# A minibinder against a Streptomyces glycine-rich domain-containing protein

The surface covered by the binder ran from a helix, with small and hydrophobic side chains set among charged ones, across an adjoining loop to the start of another helix. It also took in a threonine-rich C-terminal tail. The target was a glycine-rich domain-containing protein from Streptomyces, possibly just one domain of it, and the binder was a 90-residue, four-helix miniprotein. All structures and binding effects described here were predicted by computation, and none is an experimental result.

Target sequence: MLTVSDLISPAAFLSVVGTVQDANPGMDGGMAQRIASEGLKFVVACAKMPDVALAPSRVVDEGWHALILHTKAYEELCASLGDFVHHYPATTRTTTTR

Starting binder sequence: MLSDEEKIKEIFKYVDELDDLNLRVIDAAIRDDPEGRKEALKILREKKKIIKKIAKLIDELSDESLEKFEKYNEARGGPLNNYLNYYLKV

In the starting model, binder helix 1 lay along the target helix carrying Glu38, Lys41, Phe42 and Ala45. Helix 2 covered the target's Met49, Val52 and Leu54, helix 3 reached the tail, and helix 4 met the loop at Ala55, Pro56 and Ser57. Each mutant carried one substitution in the binder and was compared with the running best, initially the starting design.

## Helix 4 and the target's helical face

L88K left predicted affinity about the same. Neither leucine nor lysine at this helix 4 position held a lasting contact with the target, which probably explained why a new charge was tolerated. The binder's Ile26 lost its contact with target Ala45 without evident cost. The starting design remained the running best.

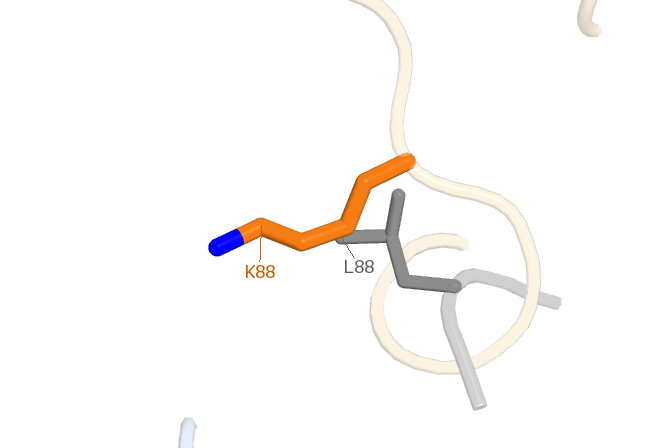
L88K, with the old binder overlaid on the new pose and no target residue near enough to draw; close-ups show old side chains in gray, new ones in orange and target residues in blue. Here and below, any dashes link polar atoms that lie close in one sampled model; the description keeps to bonds found in a majority of the models.

L84S, also in helix 4, was expected to hurt binding. The leucine had only grazed target Arg93, and the serine made no persistent contact. However, the binder settled into a different position, and target Pro56 lost both its contact with binder Asn22 and its backbone hydrogen bond with binder Asn82. The leucine may have supported the binder's own packing in a way that a small polar residue could not. Leu84 was retained.

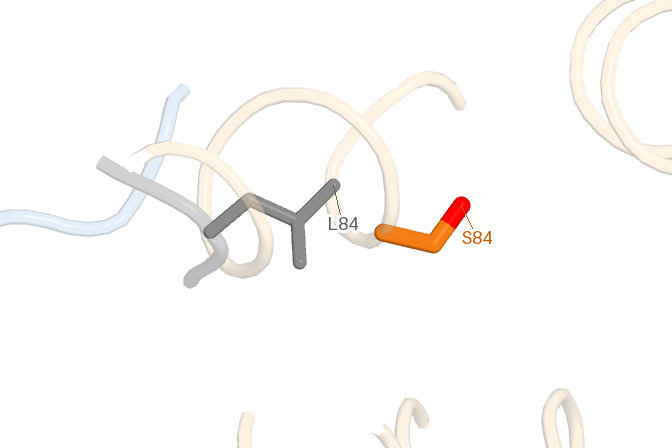
L84S, with the old binder superposed on the new pose and no target residue close enough to show.

With I30V in helix 1, predicted affinity was essentially unchanged. Valine, one carbon smaller, still rested against target Val44 and Ala45, so the extra carbon seemed dispensable. Elsewhere, binder Asp27 came near the like-charged target Glu38, and Ile26 lost touch with Ala45. The substitution was not carried forward.

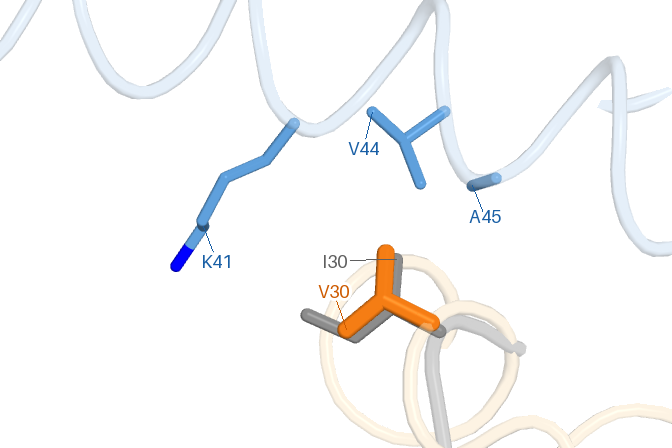
I30V beside target Lys41, Val44 and Ala45.

The same shortening one turn away, I26V, was expected neither to help nor to hurt. The isoleucine had nestled among target Lys41, Phe42, Ala45 and Val60. Valine no longer reached Val60 but kept the rest, which apparently sufficed for this largely nonpolar patch. The running best stayed as it was.

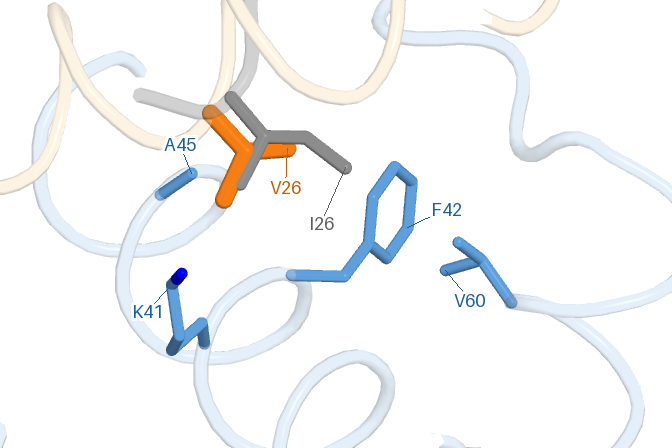
I26V among target Lys41, Phe42, Ala45 and Val60.

## The target's tail and central loop

E70D, in helix 3, raised predicted affinity. The glutamate had formed a salt bridge with target Arg93. The shorter aspartate gave that up and lightly brushed Thr94 and Thr96, while binder Leu66 gained a contact with Thr96. Perhaps the shorter side chain let the tail lie more comfortably along the helix, although such light contacts explained the gain only weakly. An exposed salt bridge competes with water and can be worth less than it looks. This mutant became the running best.

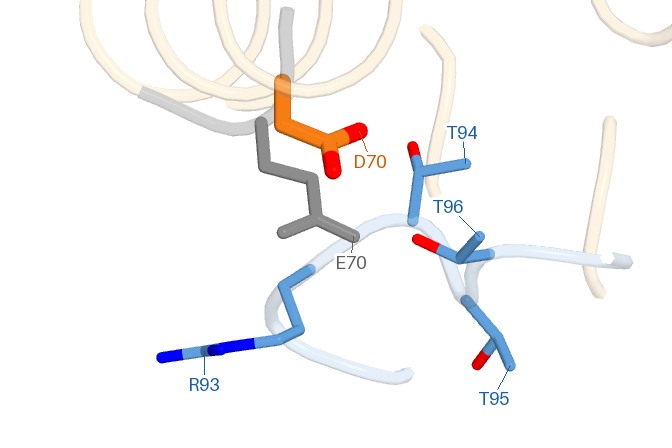
E70D with target Arg93, Thr94, Thr95 and Thr96.

Predicted affinity hardly moved with L41M in helix 2. The leucine had lain against target Met49, and the methionine kept that contact while extending to Val52. Both hydrophobic side chains suited this greasy stretch of loop, and methionine's greater flexibility may have offset its added reach. Leu41 stayed.

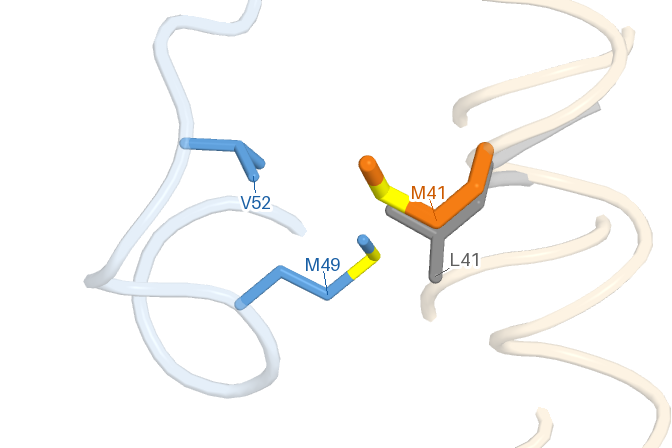
L41M next to target Met49 and Val52.

For N22T, in helix 1, predicted affinity was much higher. The asparagine had leaned on target Pro56, whereas the threonine fitted against both Pro56 and Ser57. Threonine is compact and branched, with a methyl group that can meet a proline ring, while an asparagine amide is costly to shield from water unless it finds hydrogen-bond partners. A snugger, less polar fit was a plausible reason for the large gain. The running best now carried both E70D and N22T.

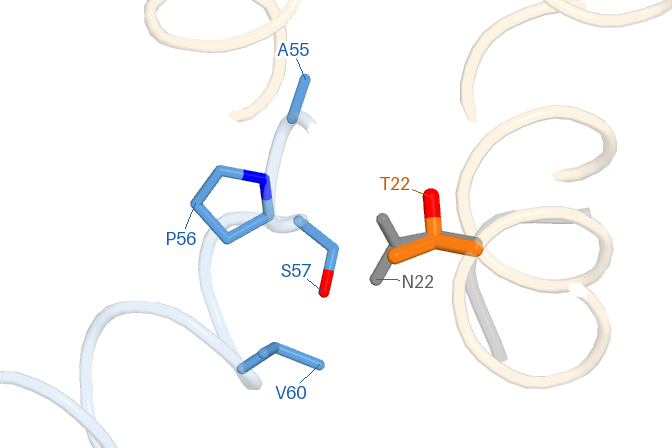
N22T with target Ala55, Pro56, Ser57 and Val60.

## Helices 3 and 4 and the turn between them

R76P lowered predicted affinity. The arginine in helix 3 had made only glancing contact with target Arg58. The proline lay against Thr92 instead, and binder Asp19 picked up a contact with target Ser57, so the new contacts did not account for the decline. Proline lacks a backbone amide hydrogen and restricts the chain, and it may have distorted this part of the helix. It was not adopted.

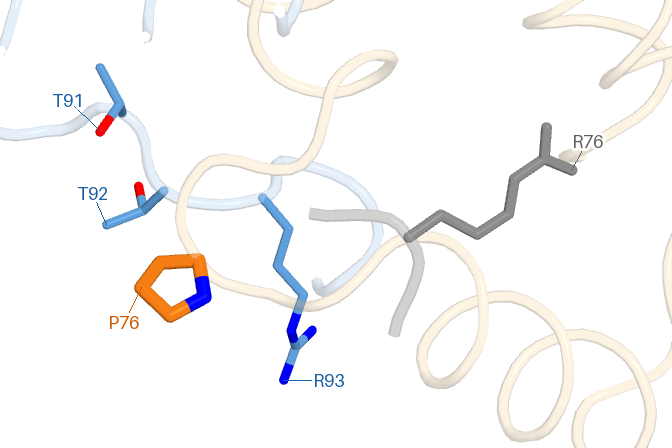
R76P near target Thr91, Thr92 and Arg93, with the old binder overlaid on the new pose.

The helix 4 mutant L80Q was expected to bind more weakly. Neither side chain engaged the target consistently, yet the interface rearranged. Binder Tyr83 gained a contact with target Arg58 and a hydrogen bond to Asp61, and binder Asp19 met Ser57. In exchange, binder Lys47 lost its hydrogen bond to the Ala55 backbone, and Asn82 lost both its packing and its backbone hydrogen bond with Pro56. As with L84S, replacing a leucine with a polar residue probably disturbed how helix 4 sat against the loop. Leu80 was kept.

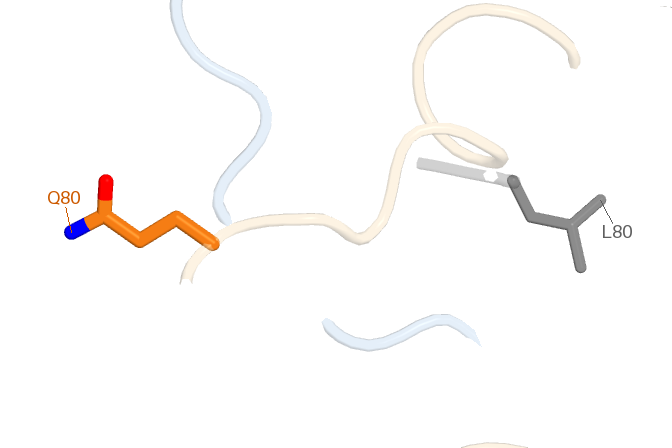
L80Q, with the old binder superposed on the new pose and no target residue within drawing range.

N85D, further along helix 4, made no appreciable difference to predicted affinity. In the running best the asparagine touched target Thr92, and the similarly sized aspartate touched Ala90 instead. One contact near the start of the tail seemed about as good as the other, and the running best did not change.

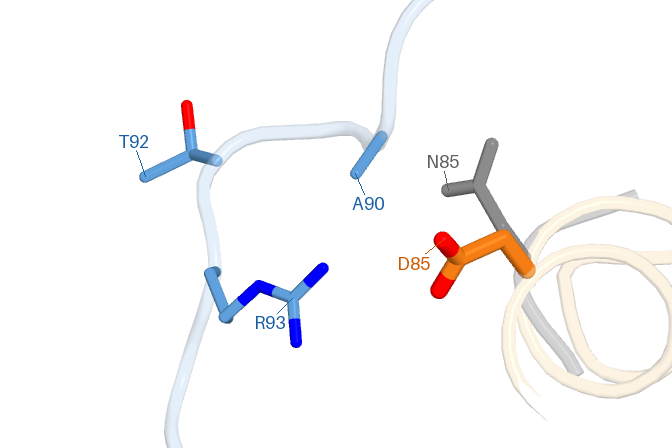
N85D beside target Ala90, Thr92 and Arg93.

Predicted binding also held level with A75E in helix 3. Neither alanine nor glutamate stayed in contact with the target, and the larger, charged side chain presumably found room in the solvent. The substitution was set aside.

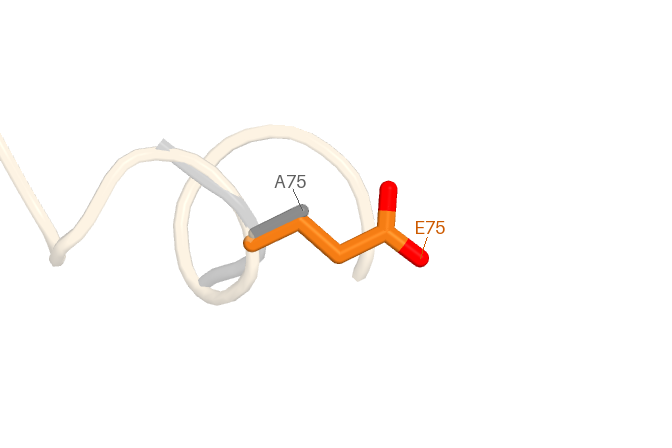
A75E, with no target residue near enough to be shown.

Predicted affinity fell with F69V, in the same helix. Phenylalanine and valine both just skimmed target Thr95, and the backbone of binder Arg76 gained a hydrogen bond to target Arg58. These contacts did not explain the drop. The aromatic ring may have filled space within the binder that valine, also a poorer helix former, left empty. Phe69 remained.

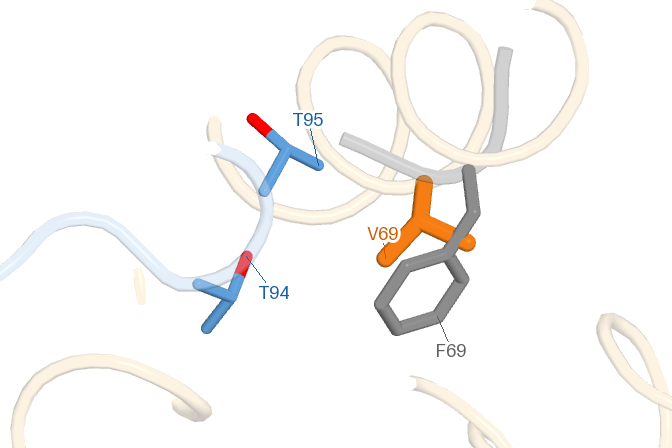
F69V near target Thr94 and Thr95.

## Polar contacts and the rim of the interface

D27N, in helix 1, had little effect on predicted affinity. The aspartate's salt bridge with target Lys41 became a hydrogen bond from the neutral asparagine. A polar partner for that lysine appeared to be enough, with or without a charge. The running best kept Asp27.

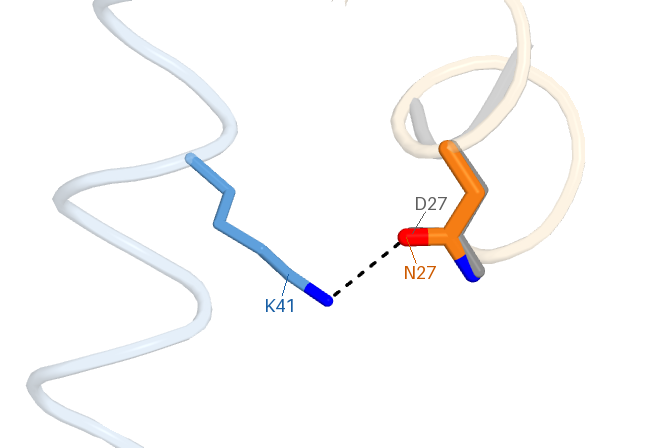
D27N with target Lys41.

R76Y was expected to be neutral for binding. Tyrosine, like the arginine before it, only fleetingly met target Arg58. This suggested that the position did not need a positive charge, and that the earlier loss with R76P arose from proline itself. The tyrosine was not taken forward.

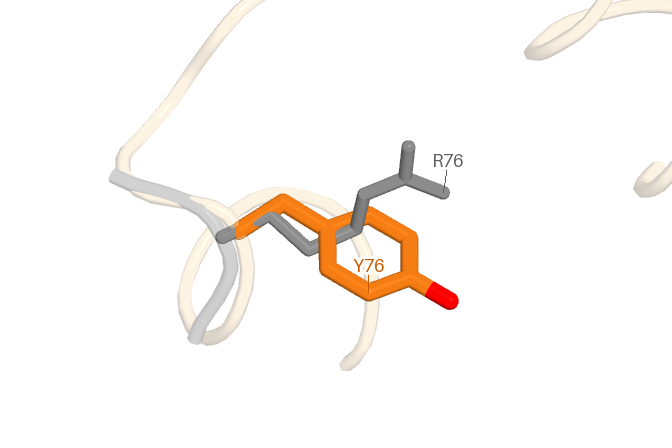
R76Y, with no target residue close enough to draw.

The charge reversal K47E in helix 2 gave about the same predicted affinity. The lysine had donated a hydrogen bond to the backbone of target Ala55, while the glutamate, which cannot donate one when charged, made no lasting contact. Binder Arg37 also lost its contact with target Met49, and binder Asp70 lost a hydrogen bond that it made to target Thr95 in the running best. These interactions seemed to contribute little on balance. Lys47 was left in place.

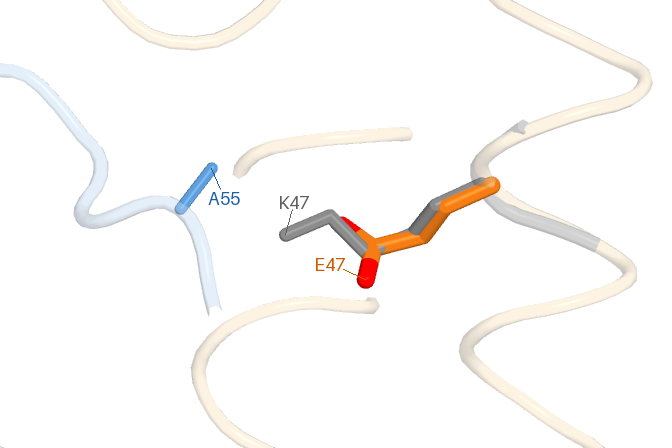
K47E beside target Ala55.

With Y87N in helix 4, predicted binding was neither stronger nor weaker. Neither the tyrosine nor the asparagine held on to the target. Unlike Phe69, this aromatic residue could be made smaller without a penalty, perhaps because the binder's fold relied on it less. The running best was unchanged.

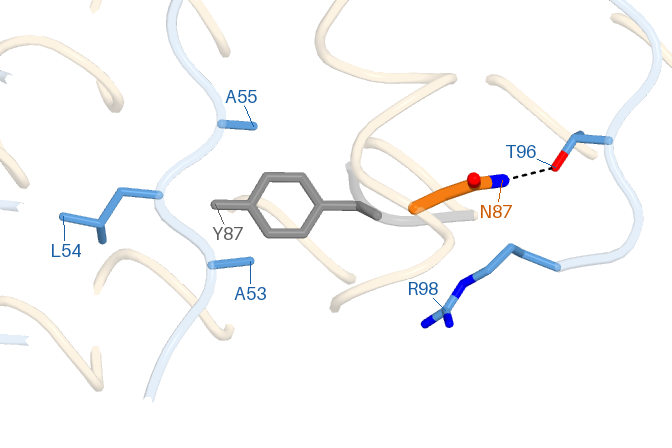
Y87N with target Ala53, Leu54, Ala55, Thr96 and Arg98.

P79E, in the loop leading into helix 4, was expected to hurt. The proline had brushed target Arg58, and the glutamate formed no persistent contact, despite carrying the opposite charge to that arginine. So faint a lost contact was a thin explanation, and the proline's rigidity may instead have helped to set the turn. Pro79 was retained.

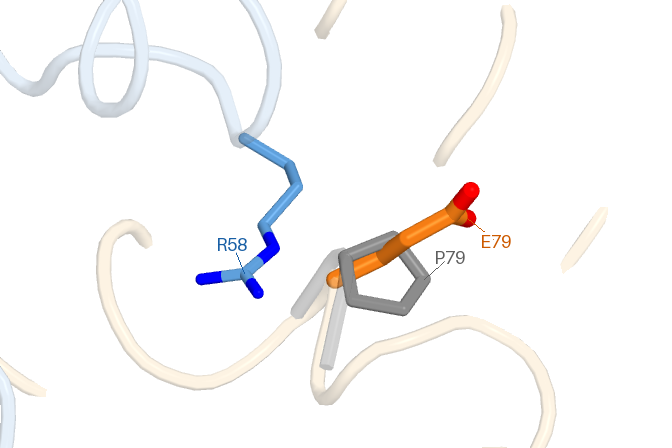
P79E near target Arg58.

## The complex and what the target wants

The best design overall carried N22T and E70D, and its predicted affinity was far higher than that of the starting design. Its interface was modelled with confidence.

Final binder sequence: MLSDEEKIKEIFKYVDELDDLTLRVIDAAIRDDPEGRKEALKILREKKKIIKKIAKLIDELSDESLEKFDKYNEARGGPLNNYLNYYLKV

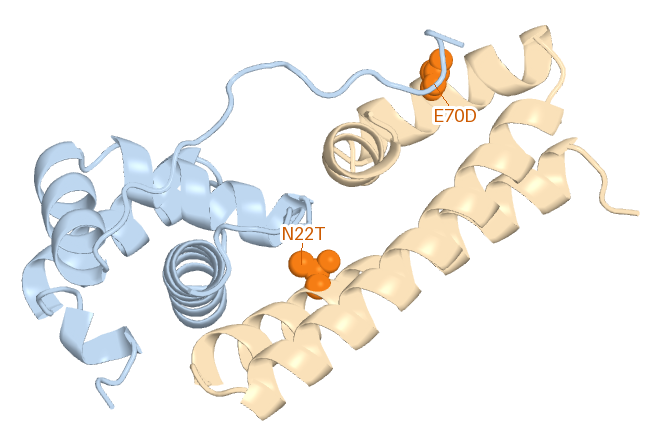
The whole final complex, with the target in pale blue, the binder in pale orange and the side chains that differ from the start as orange spheres.

The predictions favored a close fit around the target's Ala55, Pro56 and Ser57. Threonine at binder position 22 gave the largest gain there. Binder Tyr83 and Tyr86 also covered this loop, and Asn82 hydrogen-bonded to the Pro56 backbone and to Asp61, although none of these was substituted to test its role. At the tail, the models preferred aspartate to glutamate at binder position 70. In the final complex Asp70 lay against target Thr95 and Thr96, while binder Leu61, Asp63 and Leu66 engaged Arg98.

Hydrophobic side chains carried much of the remaining interface. Isoleucine or valine served at binder positions 26 and 30 against the target helix, as did leucine or methionine at position 41 against Met49, alongside binder Leu44 on Val52 and Leu54. Target Lys41 accepted either aspartate or asparagine from position 27, and binder positions 47, 75, 85, 87 and 88 tolerated the polar or charged replacements tried.

The predictions argued against proline at binder position 76, polar replacements for Leu80 and Leu84, shrinking Phe69 to valine, and exchanging Pro79 for glutamate. These residues had little or no direct contact with the target, so the models appeared to favor preserving the shape of helices 3 and 4 and their connecting turn, along with the side chains that met the target.